# Side chains at the interface of a minibinder and a Paenibacillus carrier protein

The surface this binder covers is mostly helical, a stretch of hydrophobic and charged side chains on a carrier domain-containing protein from Paenibacillus. The binder is a miniprotein of 94 residues that faces it mainly with its second helix.

Target sequence: MNVLEQIQTALNEVAVGAEGRELTGELNLSELGIDSIKYVELLVRIEELCDITFDESDLGMESLRNIGDLKALIEKTLSQQVG

Starting binder: SLDWLEDENVEPDEMPYAIEKRALVKIIKPLHKKVKALEKKVAEGEGKLSKKIIRALKKKLKPLQMKLLPLLLEAFRIPRKIIRMREARARANQ

Predicted structure:
């Protein structure tokens, strides 16, 4: 699974102007115009794309400031979901 | 925007989820308005207002965001559940 590619797909649906934009780990979600509603919408879309369910304790906006933070959370959640 | 959370046409087995979503949206809307206003003040003040003022705004914002987060998660997960139900039904009807 290509986690960064799934993040790009979700961003294309949620953030205006995200299509075709190169994602670096340091890119802040706030720079993409993602407010509290879009933030949750993004997370839920990622849950669907990656077939995972995030733990609410991991989802504070101070914990997920940029693409790198989001990628790390997805990878952590995938590893915890080993069936 | 919360517009994509609306669902006008649901099947009978989807109706309990649609009812739950509608109840959640009623709770979410006034809380989201408060959160959006504070987020805007923080975003517009960043780099212009003192760090003390920005910290105070964020201190007011955080508890509202923590209340809003679980409500939004549930509200956004419902449409995805309905989509998955419809996809499963379509496969079963082949």
């Amino acid at each position: 699974m290509n986690v960064l590619e799934q993040i790009q797909t979700a961003l294309n649906e949620v953030a205006v102007g995200a299509e075709g934009r190169e994602l670096t780990g340091e890119l802040n979600l706030s720079e993409l115009g993602i407010d509290s509603i879009k933030y949750v919408e993004l997370l839920v879309r990622i849950e669907e794309l990656c077939d995972i369910t995030f733990d609410e304790s991991d989802l504070g906006m101070e914990s997920l400031r940029n693409i790198g933070d989001l990628k790390a959370l997805i990878e952590k959640t995938l590893s915890q979901q080993v069936g | 925007s919360l517009d994509w959370l609306e669902d006008e046409n649901v099947e009978p087995d989807e109706m309990p989820y649609a009812i739950e979503k509608r109840a959640l949206v009623k709770i979410i809307k006034p809380l989201h308005k408060k959160v959006k206003a504070l987020e805007k003040k923080v975003a517009e003040g960043e780099g212009k207002l003192s760090k003390k003022i920005i910290r105070a705004l964020k201190k007011k914002l955080k508890p509202l965001q923590m209340k809003l987060l679980p409500l939004l998660l549930e509200a956004f997960r419902i449409p995805r559940k309905i989509i998955r139900m419809r996809e499963a039904r379509a496969r079963a009807n082949q």

Every structure described here, like every gain, loss or unchanged result, is estimated by computation and not measured. Each mutant is made from the reference, meaning the best design so far, and compared with it. Residues belong to the binder unless identified as the target's.

## The middle of helix 2

Problem: How does p.Phe76Val, in helix 2, compare with the starting design?

Solution: It is a poorer predicted binder. Phe76 lies against target Ile37, Val40, Glu41 and Val44, whereas the valine mutant cannot be placed reliably on the target. A short, branched side chain probably covers too little of this largely hydrophobic patch.

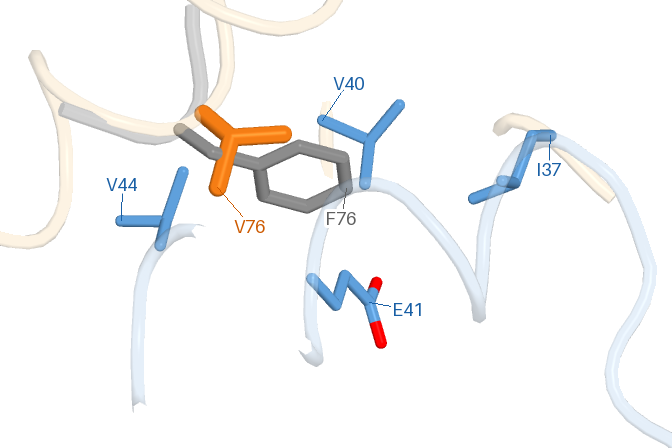
Close-up of p.Phe76Val, with the old side chain in gray, the new one in orange, and target Ile37, Val40, Glu41 and Val44 in blue. Dashes in these pictures mark polar contacts in a single prediction; the text goes by what most predictions agree on, which may be fewer bonds.

Problem: What does a long, charged side chain do at the same position, in p.Phe76Lys?

Solution: This mutant also comes out behind in the prediction, and its binding geometry is uncertain. Lysine could in principle pair with target Glu41, but that apparently does not make up for removing the ring from the nonpolar residues around it.

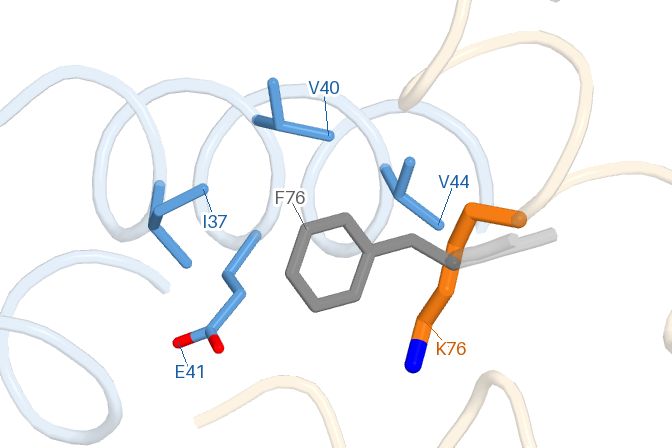
The p.Phe76Lys mutation beside target Ile37, Val40, Glu41 and Val44.

Problem: Earlier in helix 2, p.Leu68Arg exchanges a hydrophobic residue for a positive one. What follows?

Solution: A predicted gain follows, and the mutant becomes the reference. Both side chains only graze target Ser36, so the local contact explains little. Elsewhere, Arg84 gains packing and a salt bridge with target Glu48, Arg80 settles against target Arg45, and Leu2 leaves target Ile37. The benefit may come from a small shift in how the helix sits.

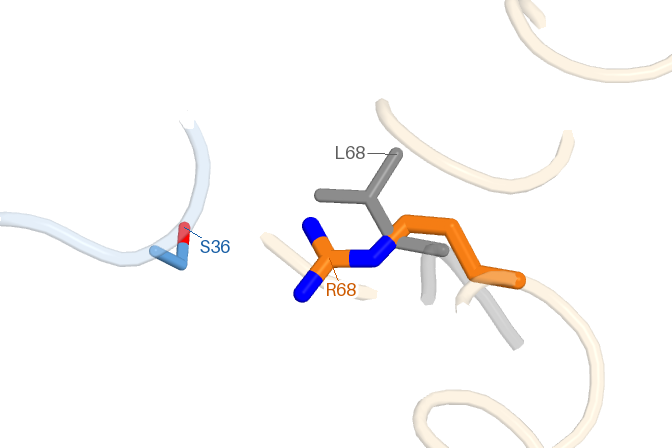
The p.Leu68Arg mutation next to target Ser36.

Problem: How does the short, polar side chain of p.Arg77Thr fare in helix 2?

Solution: It is expected to reduce affinity greatly. Arg77 rests on target Val44 and forms a salt bridge with target Glu47, making use of both its length and its charge. Threonine has neither, which may explain why no dependable arrangement of the complex emerges.

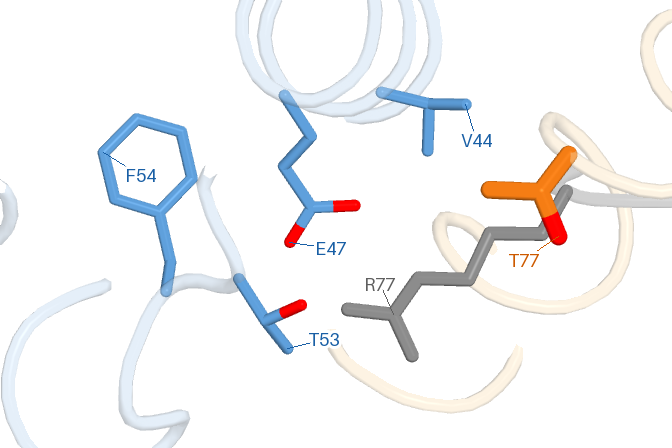
The p.Arg77Thr mutant overlaid on the reference pose, with target Val44, Glu47, Thr53 and Phe54.

## Along the length of helix 2

Problem: What is the effect of replacing a proline in helix 2 through p.Pro79Lys?

Solution: The mutant is a far better predicted binder and is carried forward. Pro79 has no consistent contact with the target, while Lys79 forms a salt bridge with target Glu41. Trp4 also comes to lie against target Ile37. Removing proline may steady the helix as well, although this mutant cannot separate that effect from the new charge pair.

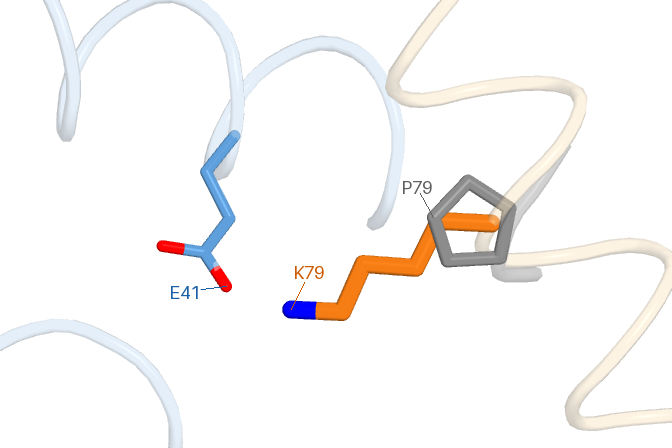
The p.Pro79Lys mutation with target Glu41.

Problem: Helix 2 holds another proline. What happens with p.Pro70Arg?

Solution: The prediction is essentially unchanged, so the reference keeps Pro70. Arginine packs against target Glu56, which proline only brushes, but Leu73 loses its contact with that same glutamate. One contact seems simply to replace another.

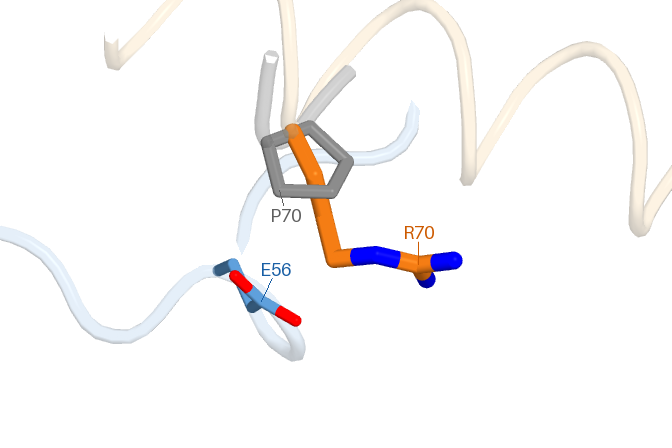
The p.Pro70Arg mutation with target Glu56.

Problem: Further along the helix, p.Arg80Leu turns a charged residue into a nonpolar one. How does it compare?

Solution: The predicted loss is large. Arg80 lies along target Val44, Arg45 and Glu48 and forms a salt bridge with the glutamate, while leucine keeps only the packing on target Glu48. The bridge from Lys79 to target Glu41 and the contact of Trp4 with target Ile37 also disappear, and Arg84 ends up near the like charge of target Arg45. Arg80 is close to that charge too, but its favorable contacts appear to outweigh any repulsion.

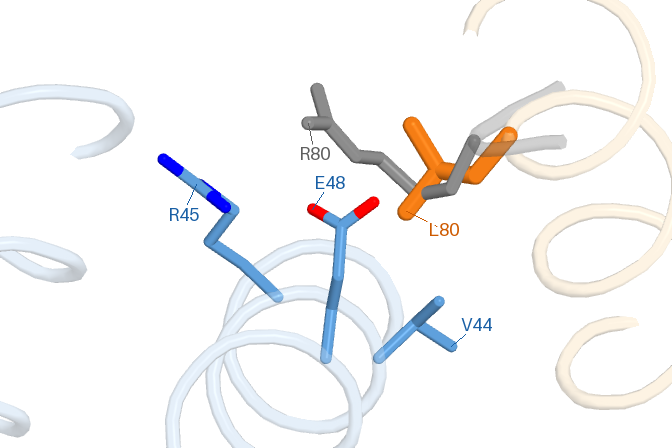
The p.Arg80Leu mutation among target Val44, Arg45 and Glu48.

Problem: Does exchanging one positive residue for another in helix 2, p.Lys62Arg, matter?

Solution: The two designs come out level in the prediction, and Lys62 stays. Either side chain forms a salt bridge with target Glu62, so arginine seems to add nothing new.

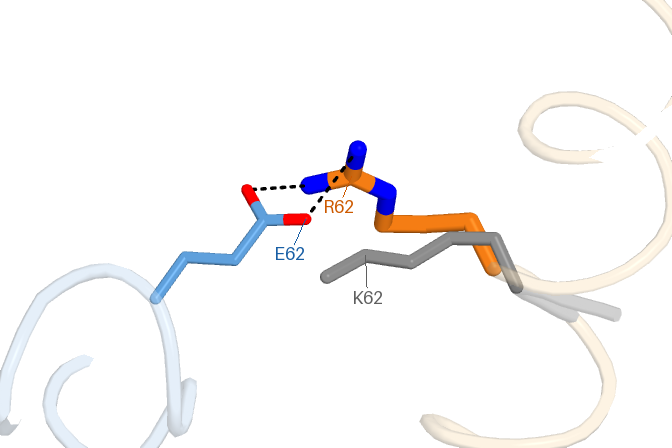
The p.Lys62Arg mutation facing target Glu62.

Problem: With Arg68 and Lys79 in place, what does p.Phe76Val do?

Solution: It is predicted to destabilize the complex. Valine still meets target Val40 and Val44 but misses target Ile37 and Glu41, consistent with its shorter reach. Arg80 also stops packing against target Arg45, and Pro70 replaces Leu73 against target Glu56.

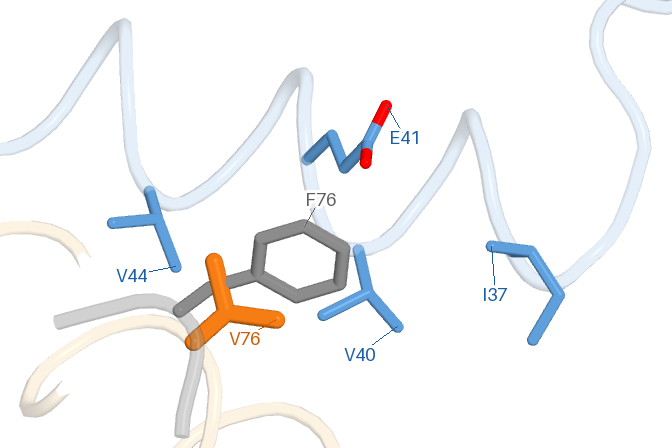
The p.Phe76Val mutation against target Ile37, Val40, Glu41 and Val44.

Problem: One helical turn away, p.Leu72Phe enlarges a hydrophobic side chain. What is the result?

Solution: The mutant comes out far behind in the prediction. Phenylalanine touches target Ile37 and Val40 just as leucine does, but the salt bridge between Lys79 and target Glu41 is lost. The bulkier ring may push the helix out of its preferred position, though the contacts alone do not establish this.

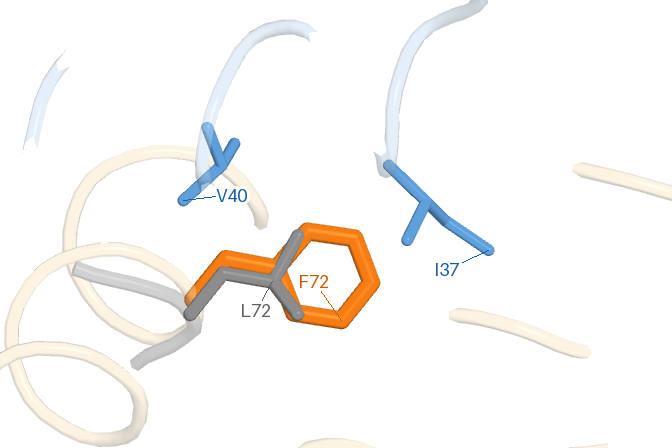
The p.Leu72Phe mutation with target Ile37 and Val40.

## The N-terminal loop and the face of helix 2

Problem: In the N-terminal loop, p.Trp4Ala removes a large aromatic side chain. How does the design respond?

Solution: The mutation is expected to enhance affinity, and it joins the reference. Trp4 lies against target Ile37, whereas Ala4 only skims target Glu41, and Leu2 now returns to target Ile37. Leucine may suit that spot better, with the smaller residue at position 4 giving it room.

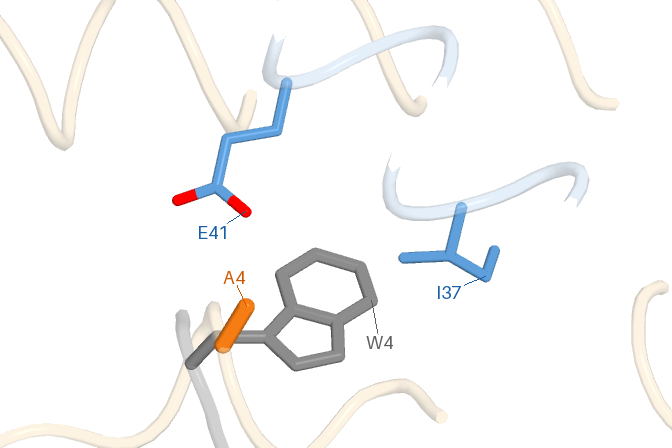
The p.Trp4Ala mutation near target Ile37 and Glu41.

Problem: How does p.Phe76Val behave now that the loop carries Ala4?

Solution: Again there is a predicted loss. Valine contacts target Val40, Glu41 and Val44 but lacks the ring's contact with target Ile37. Leu69 gains packing on target Leu59 and Arg80 on target Val44, while Arg84 no longer packs against target Glu48. These adjustments apparently cannot substitute for the ring.

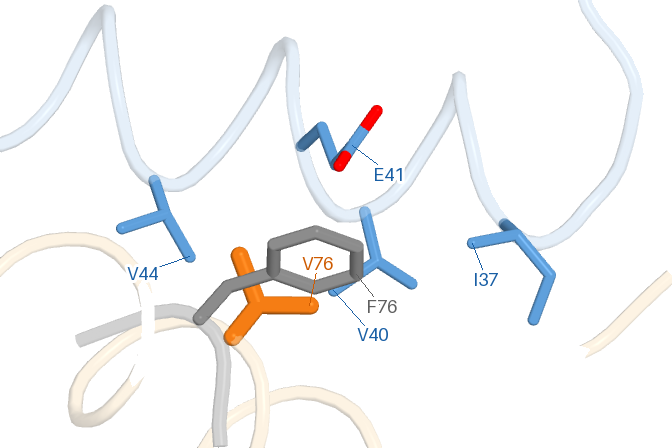
The p.Phe76Val mutation shown with target Ile37, Val40, Glu41 and Val44.

Problem: What comes of reversing a charge in helix 2 with p.Arg80Glu?

Solution: The result is a much poorer predicted binder, with no trustworthy placement on the target. Glutamate might seem a natural partner for target Arg45, but Arg80 pairs with target Glu48. The reversal probably turns that attraction into repulsion, on a surface that is acidic overall.

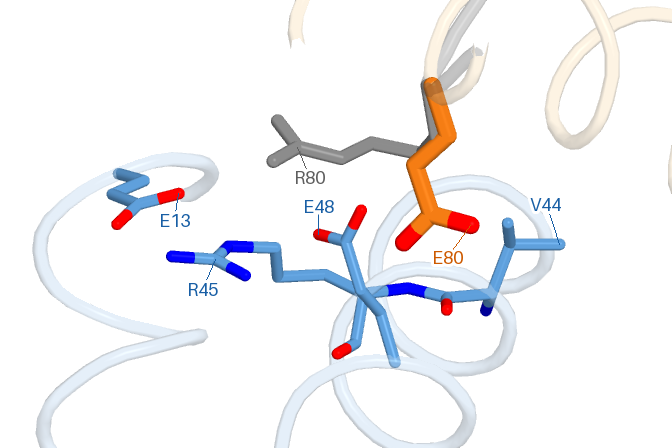
The p.Arg80Glu mutant overlaid on the reference pose, with target Glu13, Val44, Arg45 and Glu48.

Problem: What does lysine do in place of the proline in helix 2, in p.Pro70Lys?

Solution: Predicted binding stays about the same, and the mutation is not kept. Lys70 makes fuller contact with target Glu56 than proline does, and Leu69 reaches target Leu59, but Arg68 loses the hydrogen bond to target Ser36 that it makes in this reference. As with arginine here, no salt bridge forms. Replacing a helical proline is evidently not enough by itself.

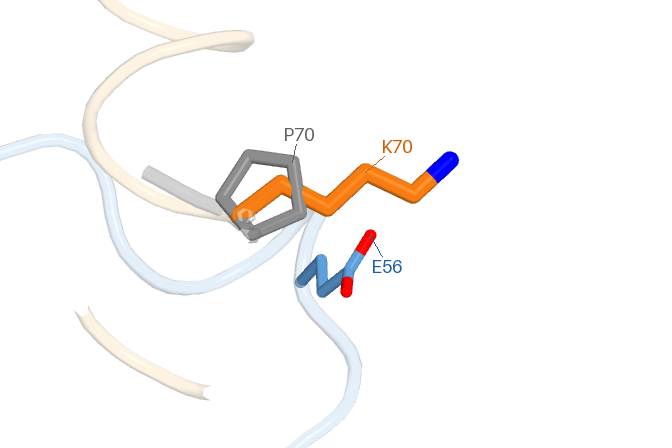
The p.Pro70Lys mutation beside target Glu56.

Problem: Leucine is hydrophobic and larger than valine. How does p.Phe76Leu fare?

Solution: It is expected to reduce affinity. Leucine keeps the contacts with target Val40 and Glu41 but gives up those with target Ile37 and Val44. New packing by Leu69 on target Leu59 and Arg80 on target Val44 does not compensate. The patch seems to call for the breadth of the ring as well as its hydrophobicity.

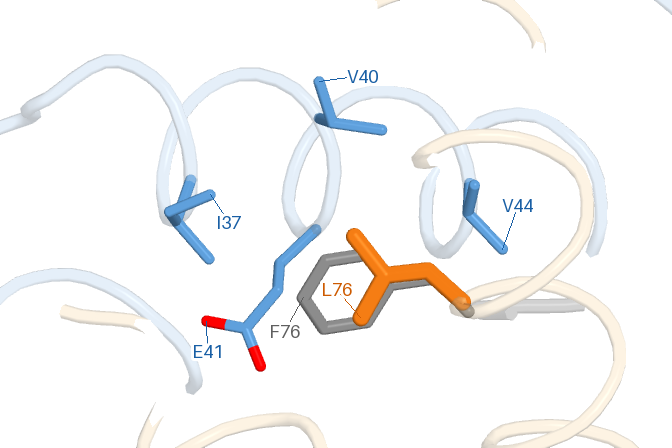
The p.Phe76Leu mutation with target Ile37, Val40, Glu41 and Val44.

## Helix 1, the loop and the flanks of helix 2

Problem: What is the effect of p.Pro30Ala in helix 1?

Solution: The predicted effect is neutral, and the reference stands. Neither residue makes lasting contact with the target, and alanine's greater liking for helices brings no evident benefit.

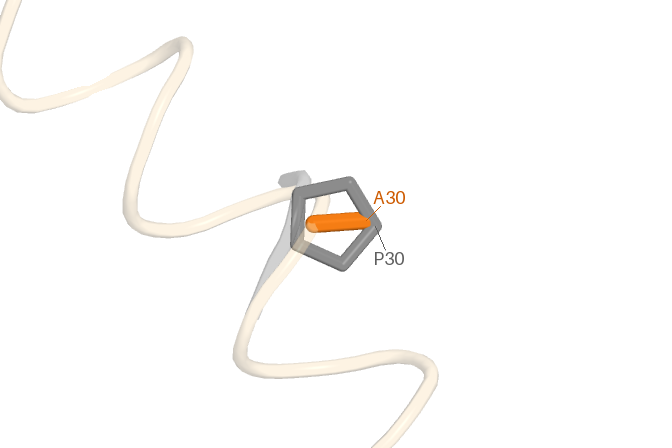
Close-up of p.Pro30Ala, with no target residue near enough to draw.

Problem: In the loop before helix 1, p.Val10Ile adds one carbon. What changes?

Solution: Very little changes in the prediction, so Val10 remains. Neither valine nor isoleucine engages the target steadily, which presumably leaves the extra carbon with nothing to add to the interface.

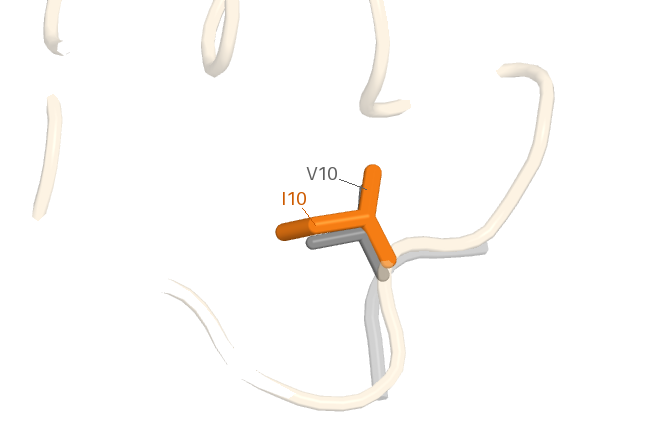
Close-up of p.Val10Ile, with no target residue within drawing range.

Problem: Back in helix 2, p.Arg80Lys keeps the charge but changes the group that carries it. How does it compare?

Solution: It comes out behind in the prediction. Lysine lies against target Val44 and Glu48, but lacks arginine's salt bridge to that glutamate and its packing on target Arg45. Arg84 also loses its packing on target Glu48, while Leu69 picks up target Leu59. The loss is smaller than with leucine or glutamate, suggesting that positive charge helps and that arginine's longer reach and broad guanidinium group help further.

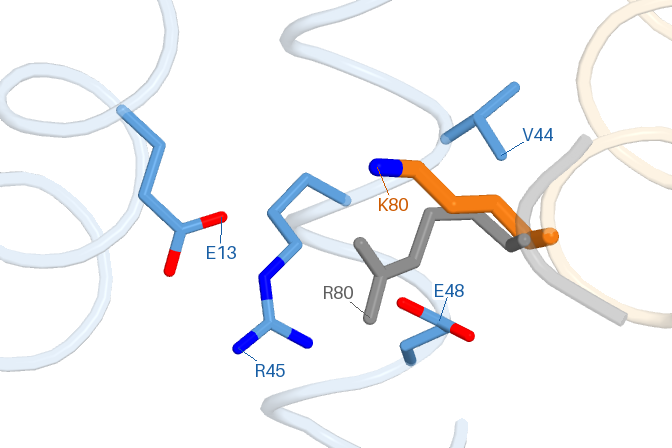
The p.Arg80Lys mutation with target Glu13, Val44, Arg45 and Glu48.

Problem: What does p.Lys62Arg do in the reference that carries Ala4?

Solution: It is an equally good predicted binder, and lysine is retained. This time arginine only grazes target Glu62, where lysine forms a salt bridge. Since losing the bridge has no clear cost, this outlying pair probably contributes little.

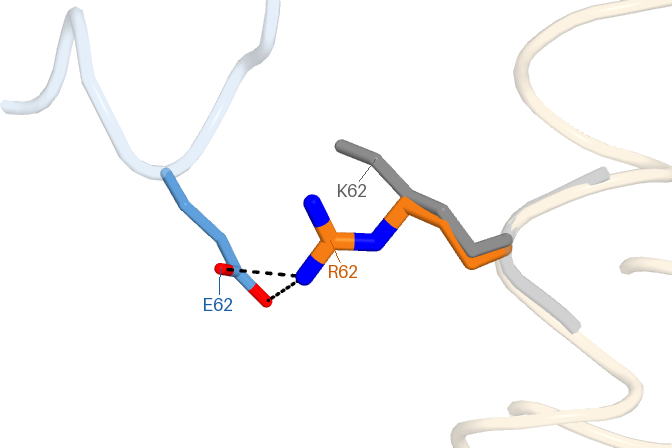
The p.Lys62Arg mutation next to target Glu62.

## The whole interface

The best design overall is p.Trp4Ala/p.Leu68Arg/p.Pro79Lys, a far better predicted binder than the start, with a confidently modelled interface.

Its sequence: SLDALEDENVEPDEMPYAIEKRALVKIIKPLHKKVKALEKKVAEGEGKLSKKIIRALKKKLKPLQMKRLPLLLEAFRIKRKIIRMREARARANQ

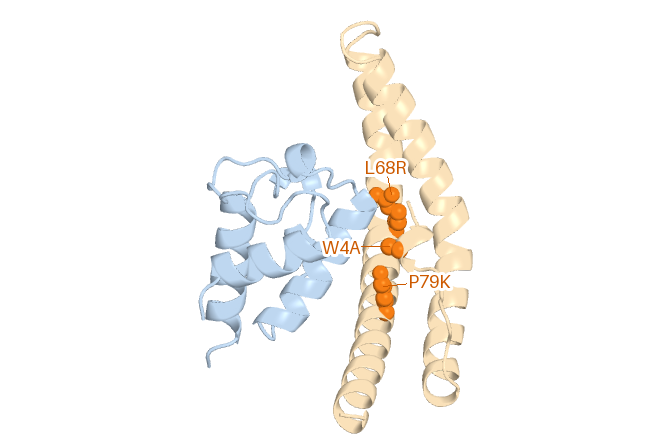
The whole final complex, with the target in pale blue, the binder in pale orange, and the side chains that differ from the start as orange spheres.

The predictions favor a helix that lays a well-fitted hydrophobic face on target Ile37, Val40 and Val44. Phe76 spans that patch and is preferred to valine, leucine or lysine, while position 72 does much better with leucine than with phenylalanine. Leu73, Leu2 and His32 complete the modelled packing, although no mutant tests them. In the loop, alanine is favored over tryptophan at position 4.

Around this center, the predictions favor long, positive side chains that reach the target's glutamates: Lys79 for target Glu41, Arg77 for target Glu47, and Arg80, joined by the untested Arg84, for target Glu48. Arginine is also preferred to leucine at position 68, where it ends up hydrogen-bonded to target Ser36. The substitutions tried at positions 10, 30, 62 and 70 make little predicted difference. The changes to avoid, by these estimates, are removing the ring at 76, adding one at 72, putting a short neutral residue at 77, and replacing Arg80, even with lysine.